# A nanobody against a polyketide cyclase

An arginine on one helix of the target, a polyketide cyclase from Cellulomonadaceae, marked the site that this nanobody was modelled to cover. All structures and binding effects described here were computed, and however plausible, none was measured.

Target sequence: MATTTRAARTAVDITFTLDAAPERVFPLLCPVVEYDWIPDWRCTMVHSTSGVAELGCVFLREGETWITTRYEPPTRIDYAIFVPGGSVGMLEFTLTPVGAGTRVDLASTTTATRPGAPAHGTEQERRALWDLRRRQLEHYLRTGTMLPA

Starting nanobody: QVQLQESGGGLVQAGGSLRLSCAASGRTSSIAIMGWFRQAPGKEREFVATILWRRPFSYYTDSVKGRFTISRDNAKNTVYLQMNSLKPDDTAVYYCAAYGFPVSASDSLDDLDYWGQGTQVTVSS

Predicted starting complex, target first:
Amino acid sequence: MATTTRAARTAVDITFTLDAAPERVFPLLCPVVEYDWIPDWRCTMVHSTSGVAELGCVFLREGETWITTRYEPPTRIDYAIFVPGGSVGMLEFTLTPVGAGTRVDLASTTTATRPGAPAHGTEQERRALWDLRRRQLEHYLRTGTMLPA
Amino acid sequence: QVQLQESGGGLVQAGGSLRLSCAASGRTSSIAIMGWFRQAPGKEREFVATILWRRPFSYYTDSVKGRFTISRDNAKNTVYLQMNSLKPDDTAVYYCAAYGFPVSASDSLDDLDYWGQGTQVTVSS
């Protein structure tokens, strides 16, 4: 009948602080504002009643399907991410004011959906990605431009 | 060095409408975001609505979604808040806010906020 599926799974929680109010940070985590601060980020909005980020909006990025599963500006945005033949991810952001700045808490979980398929990124790779994203956000908030490569 | 001036507040009966304006002056070319906050007596200031200056992106606190609309006129450096179906709970001082980027490579908090002096909105039953 069926082979038992043994999903590879990574889960990381990451926290950092940005020197900007949550109202400034929140849109940077929303499609398509990432075009302003992530090099080569491109996505196609498939469904949005408002034309921008909203609960239940659907967009495509690099073969991935993204759905906004929570939308509570300026403090919370969550995504489910589907990679055909590979993985299902959850990416959850919580923004908390700290003085004039923001504490960003994110939870990143990826589960492989096929036996033998590689997990989508190790914990170390995901932490490295979000360290880069943090540096990109800090630079953009300070200068209004992308971090040079 | 951005100065913000709100206008358009006043007294209105429940169910009525008001339109607030906030004009920015000074170093307005650095403005990235503008928005509205409000503070009712005895309460903390709360977020109402925000609009990005360079993209068609705006968002609202849940209690005003569907009733309030934020818009902008970049040529006049002005943001508007159209407030419809007003309720007594909307009574507050409404503050315009702007956030910009400094010219220098400073990481300091002096880049964060500019605030207007506020305009009173009072909704009577």

Numbering runs sequentially along each chain and follows no antibody scheme. The target's arginine, Arg24, initially lay against the binder's Ile33, Tyr99 and Phe101. Beside it, framework residues Phe37 and Phe47 met the target's Glu23, while CDR2 covered the surface around its Pro27 and Val33. Each variant was made from the best design so far, called the template, and compared with it. All edits were in the binder.

## CDR3 and the surroundings of Arg24

For the Ile33→Thr + Phe101→Glu variant, the interface was predicted to bind far worse. Both original side chains had rested on the target's Arg24, and Phe101 also on its Tyr140, Leu141, Thr143 and Gly144. The variant could not be placed reliably. Polar replacements probably suited this packing poorly, though neither edit was tested alone.

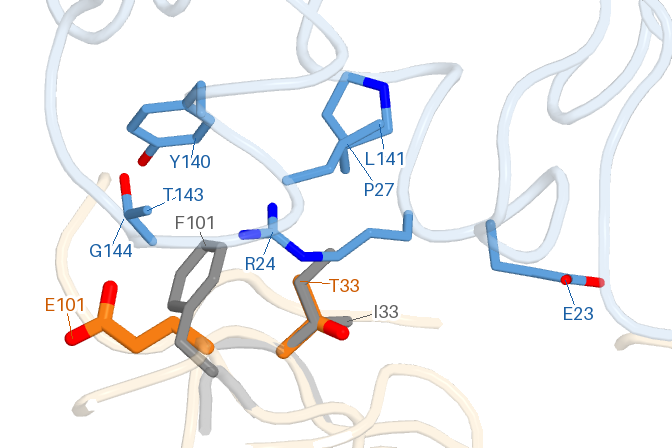
Ile33→Thr + Phe101→Glu on the template's pose near target Arg24, Tyr140 and Leu141, with old side chains gray, new ones orange and target residues blue. The close-ups each come from a single predicted structure, whose polar contacts are dashed; the text counts only contacts that most of the models share.

Applied to the template, Arg54→Lys + Leu109→Tyr was computed to be roughly binding-neutral. Lysine gave up the hydrogen bond that Arg54 in CDR2 had made to the target's Tyr140. In CDR3, where leucine had only grazed the target's Asp19, tyrosine hydrogen-bonded to that residue's backbone and lay against it and Ala20. Loss and gain may have cancelled, and the template stayed.

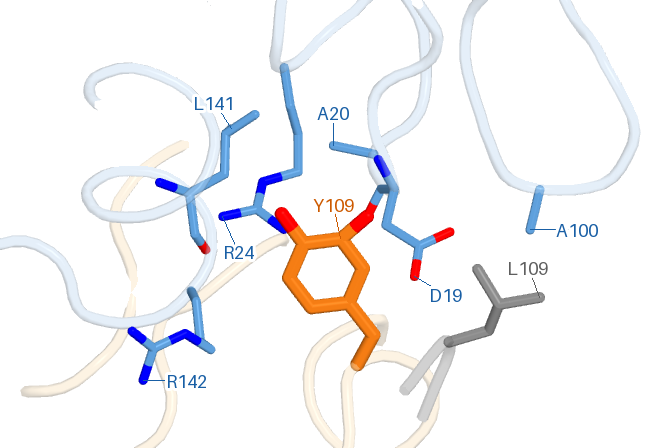
Leu109→Tyr, with target residues including Asp19, Ala20 and Arg24.

The outcome of Ser104→Ala was no real change in predicted binding. Neither residue at this CDR3 position made lasting contact with the target, so the hydroxyl appeared to contribute little. The edit was not kept.

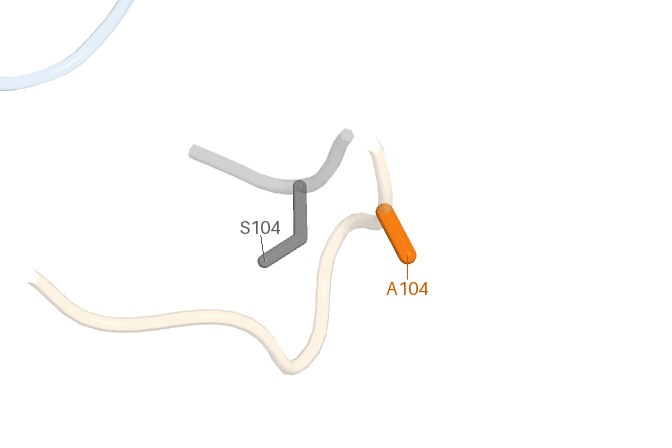
Ser104→Ala, with the template laid onto the variant's pose and no target residue close enough to draw.

## CDR2 and the surface from Glu23 to Asp36

For the Thr50→Lys + Leu109→Trp variant, the predicted affinity declined steeply. Thr50 had just brushed the target's Glu23, and Leu109 its Asp19, but the variant had no dependable pose. Although lysine could in principle pair with the glutamate, it may have lacked room there. The tryptophan could also have been responsible.

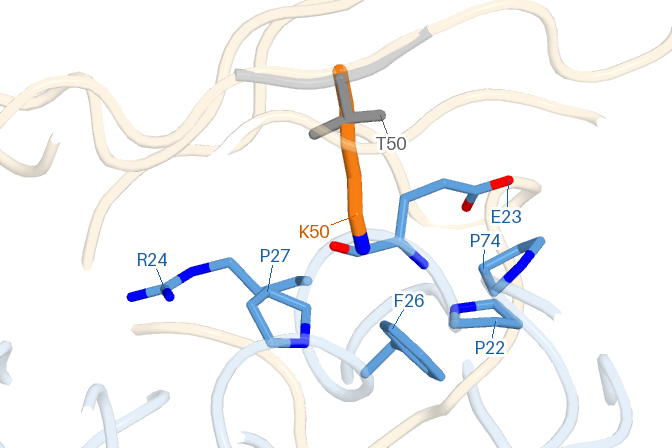
Thr50→Lys on the template's pose, near target Glu23, Phe26, Pro27 and Pro74.

With Leu52→Phe + Leu109→Ile, the interface was expected to bind much worse. Leu52 had nestled against the target's Pro27 and Val33, whereas Leu109 had hardly met the target. No trustworthy complex emerged. A rigid ring might have crowded a spot that fitted leucine, but the isoleucine's effect could not be separated.

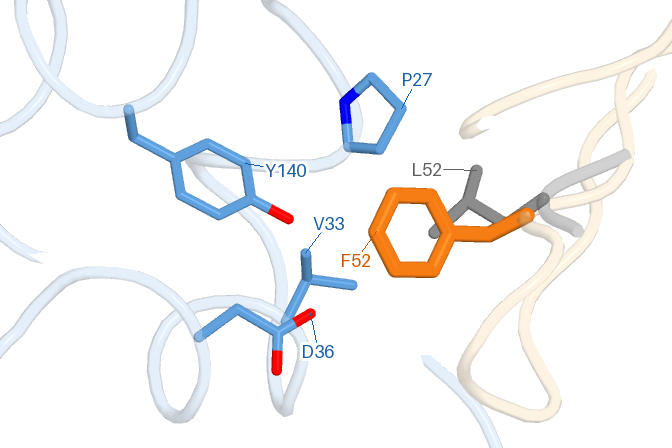
Leu52→Phe, with target Pro27, Val33, Asp36 and Tyr140.

Applied to the template, Tyr59→Asp + Pro102→Thr strongly disfavored binding in the model. Tyr59 had hydrogen-bonded to the backbone of the target's Glu23 and packed among its Phe26, Pro27, Pro73 and Pro74. Pro102 in CDR3 had leaned on the target's Arg142. The new pose was uncertain. A short, charged aspartate seemed a poor match for that nonpolar patch, and losing proline may also have loosened CDR3.

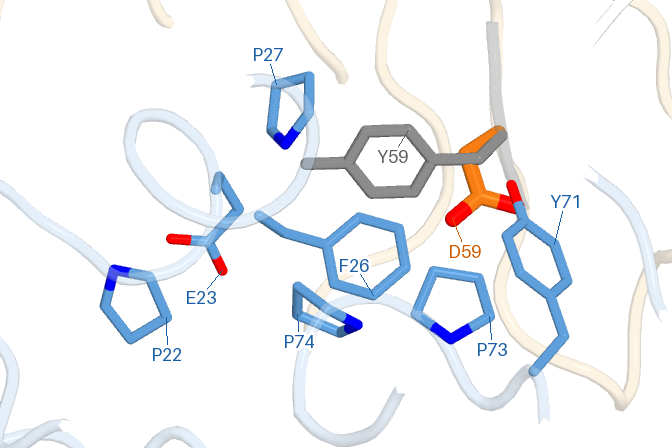
Tyr59→Asp on the template's pose, near target Glu23, Phe26, Pro27, Pro73 and Pro74.

The outcome of Arg55→Gly was a large predicted loss of binding. The arginine had lain across the target's Val33 and formed a salt bridge with its Asp36, and without it the binder found no convincing position. This single edit showed that the residue mattered, although glycine's flexibility could have added to the cost of the missing side chain.

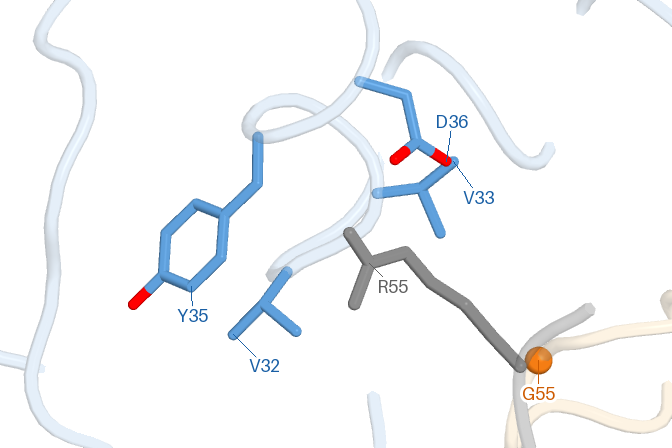
Arg55→Gly on the template's pose, near target Val32, Val33, Tyr35 and Asp36.

For the Arg55→Ser variant, the computed affinity fell sharply, and the pose was again unreliable. Serine is less flexible than glycine but has neither the length to cover the target's Val33 nor a charge to pair with its Asp36. The lost side chain thus became the likelier explanation for both results.

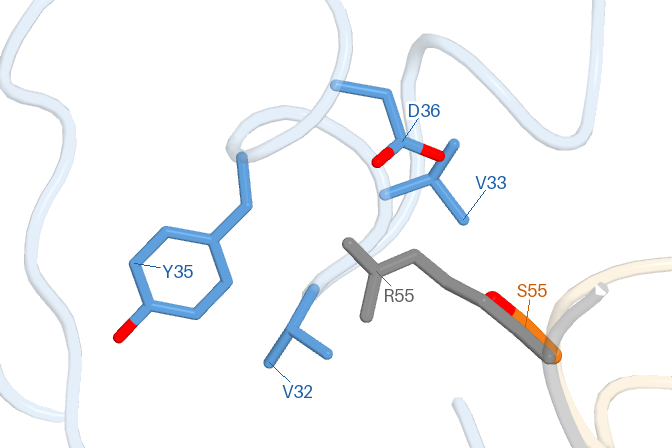
Arg55→Ser, with target Val32, Val33, Tyr35 and Asp36.

## The rim and core of the CDR2 and CDR3 contacts

For the Asp107→Glu variant, the interface was predicted to bind better. The edit lengthened a CDR3 side chain while preserving its charge. Neither form touched the target consistently, so the contacts did not explain the gain. This variant became the template.

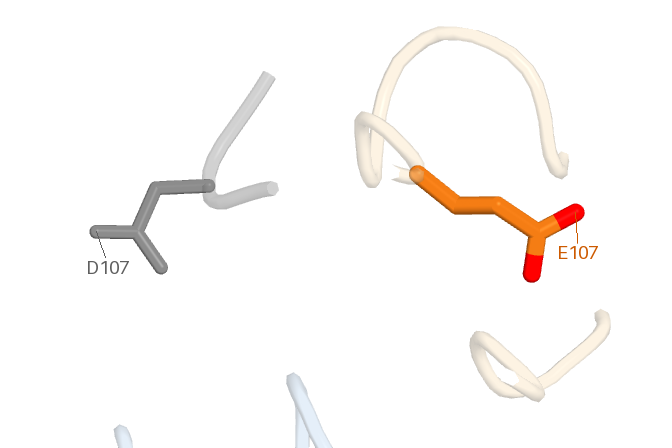
Asp107→Glu, with the earlier binder laid onto the variant's pose and no target residue close enough to draw.

Applied to this template, Leu52→Phe + Gly100→Leu was computed to disfavor binding heavily. Leu52 had packed against the target's Pro27 and Val33, and the backbone of Gly100 had hydrogen-bonded to its Arg24. The variant's placement was unresolved. Suspicion of Phe52 grew, but a side chain at position 100 could equally have obstructed the close approach of CDR3.

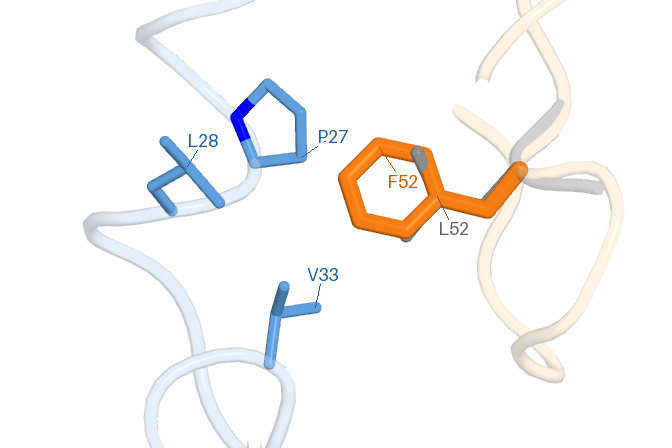
Leu52→Phe on the template's pose, near target Pro27, Leu28 and Val33.

The outcome of Ser58→Thr + Asp113→Ala was a major loss of modelled binding. Ser58 in CDR2 had only skimmed the target's Val52 and Tyr71, while Asp113 in CDR3 had formed a salt bridge with its Arg24. No firm pose was obtained. Removing the arginine's charged partner was the more obvious cause, though it was not isolated.

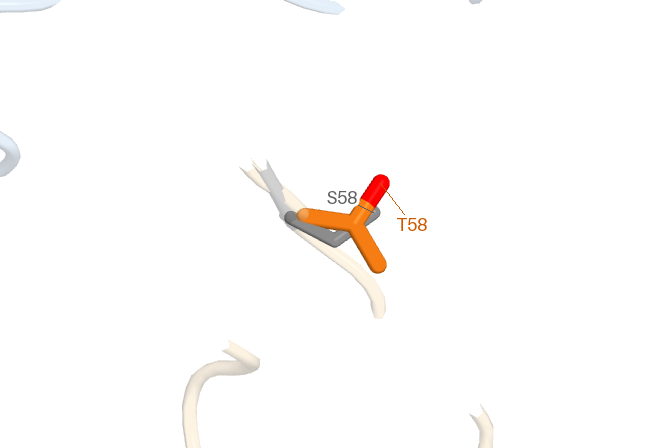
Ser58→Thr on the template's pose, with no target residue close enough to draw.

For the Arg55→Tyr variant, the expected affinity dropped greatly. In this template, the arginine had packed along the target's Val33, Tyr35 and Asp36 and kept its salt bridge. Tyrosine offered bulk and a hydroxyl, yet yielded no credible complex. Together with glycine and serine, it suggested that the position needed a positive charge on a long, flexible chain.

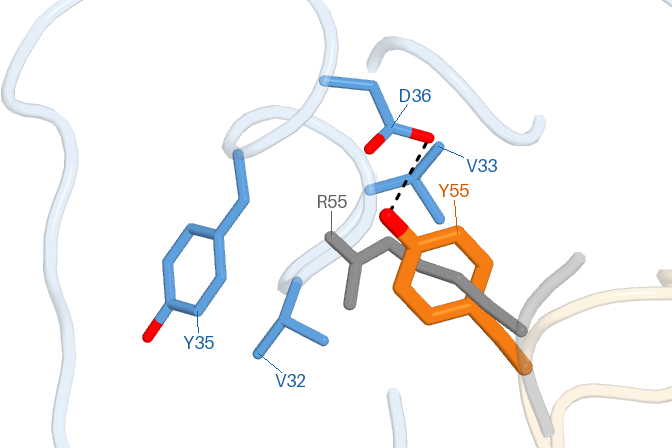
Arg55→Tyr, with target Val32, Val33, Tyr35 and Asp36.

With Pro56→Asp + Asp110→Ser, the interface was predicted to bind far better. Position 56 in CDR2 grazed the target's Val52 both before and after. Ser110 in CDR3 lightly met the target's Ala100, where aspartate had made no steady contact, and the binder's Arg55 ceased to pack against the target's Tyr35. These small differences did not account for the gain, which might have reflected loop shape or charge placement. Both edits passed into the template.

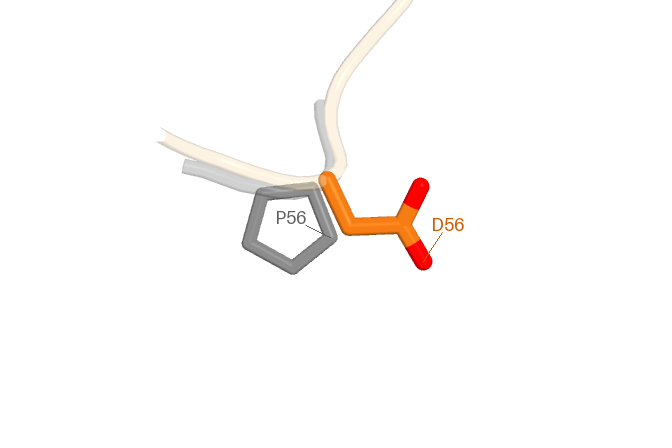
Pro56→Asp, with no target residue close enough to draw.

## The contacts around Arg24 and Arg142

Applied to the new template, Pro102→Leu + Leu109→Gly disfavored binding in the prediction. Leu102 preserved the packing on the target's Arg142. Leu109, however, had by now settled against the target's Ala20, Arg24 and Leu141, with a backbone hydrogen bond to Arg24, and glycine made only a backbone hydrogen bond to Asp19. The binder's Ile33 gained contact with the target's Glu23, but its Leu112 lost a backbone hydrogen bond to Arg24 and its Asp113 lost the salt bridge. A looser hold on the arginine probably explained the decline.

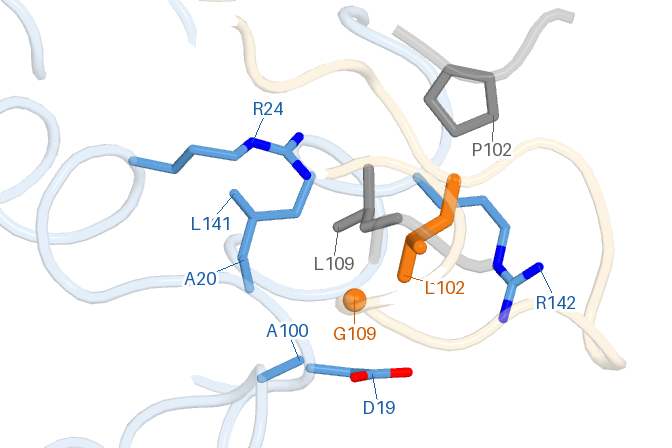
Pro102→Leu + Leu109→Gly, with target residues including Asp19, Ala20, Arg24, Leu141 and Arg142.

The outcome of Phe57→Tyr + Pro102→Gly was a loss of predicted binding. Tyr57 in CDR2 kept the contacts with the target's Pro27, Cys30 and Val52 and added a hydrogen bond to its Tyr71, but left its Val33 and Ala53. Gly102 replaced packing on the target's Arg142 with a hydrogen bond between backbones. The binder's Phe101 and Leu109 also reached Arg142, and its Tyr99 reached Ala21. However, Leu109 stopped packing on Ala20 and Arg24, and Leu112 lost its bond to Arg24. The new contacts apparently failed to repay these losses.

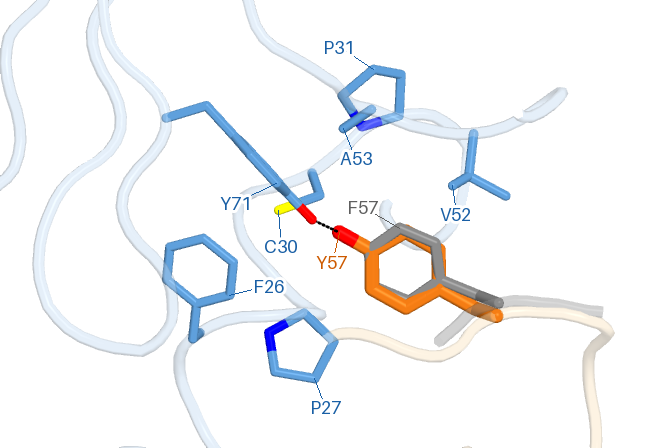
Phe57→Tyr, with target residues including Pro27, Cys30, Val52, Ala53 and Tyr71.

For the Tyr99→Asp + Leu109→Tyr variant, the modelled affinity declined severely. Tyr99 had packed on the target's Glu23 and Arg24, and Leu109 on its Ala20, Arg24 and Leu141. Neither replacement held a steady contact. The pose shifted, and the binder's Gly100, Leu112 and Asp113 all lost their bonds to Arg24. Aspartate may have been repelled by Glu23. Tyr109 had been tolerated earlier, but with another edit and on another template, so it could not be cleared.

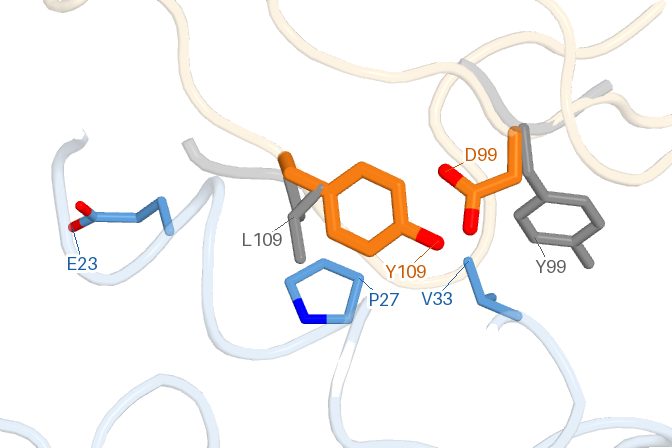
Tyr99→Asp + Leu109→Tyr, with the template laid onto the variant's pose and target Glu23, Pro27 and Val33 drawn.

## The interface as a whole

The best design carried Pro56→Asp + Asp107→Glu + Asp110→Ser. It was predicted to bind far better than the starting nanobody, with a confidently modelled interface.

Final nanobody: QVQLQESGGGLVQAGGSLRLSCAASGRTSSIAIMGWFRQAPGKEREFVATILWRRDFSYYTDSVKGRFTISRDNAKNTVYLQMNSLKPDDTAVYYCAAYGFPVSASESLSDLDYWGQGTQVTVSS

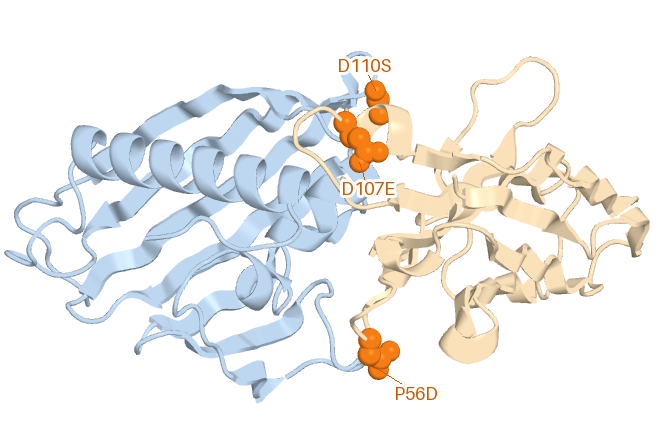
The final complex, with the target pale blue, the binder pale orange and side chains that differ from the start as orange spheres.

The predictions favored enclosing the target's Arg24 with nonpolar or aromatic packing from Ile33, Tyr99 and Leu109, backbone hydrogen bonds from Gly100, Leu109 and Leu112, and the negative charge of Asp113. Nearby, the binder's Phe101 and Pro102 covered the target's Tyr140, Arg142 and Gly144. The surface around the target's Glu23, Pro27 and Val33 appeared to suit leucine at binder position 52 and aromatic rings at 37, 47, 57 and 59. The clearest preference, supported by single edits, was for arginine at binder position 55, opposite the target's Asp36.

The predictions argued against uncharged replacements for Arg55. Less directly, since the evidence came from paired edits, they argued against acids at 59, 99 or 101, extra bulk at 50, 52 or 100, and changes that pulled CDR3 away from Arg24. They favored keeping these core contacts and varying loop residues at the rim, where the computed gains arose with little direct contact.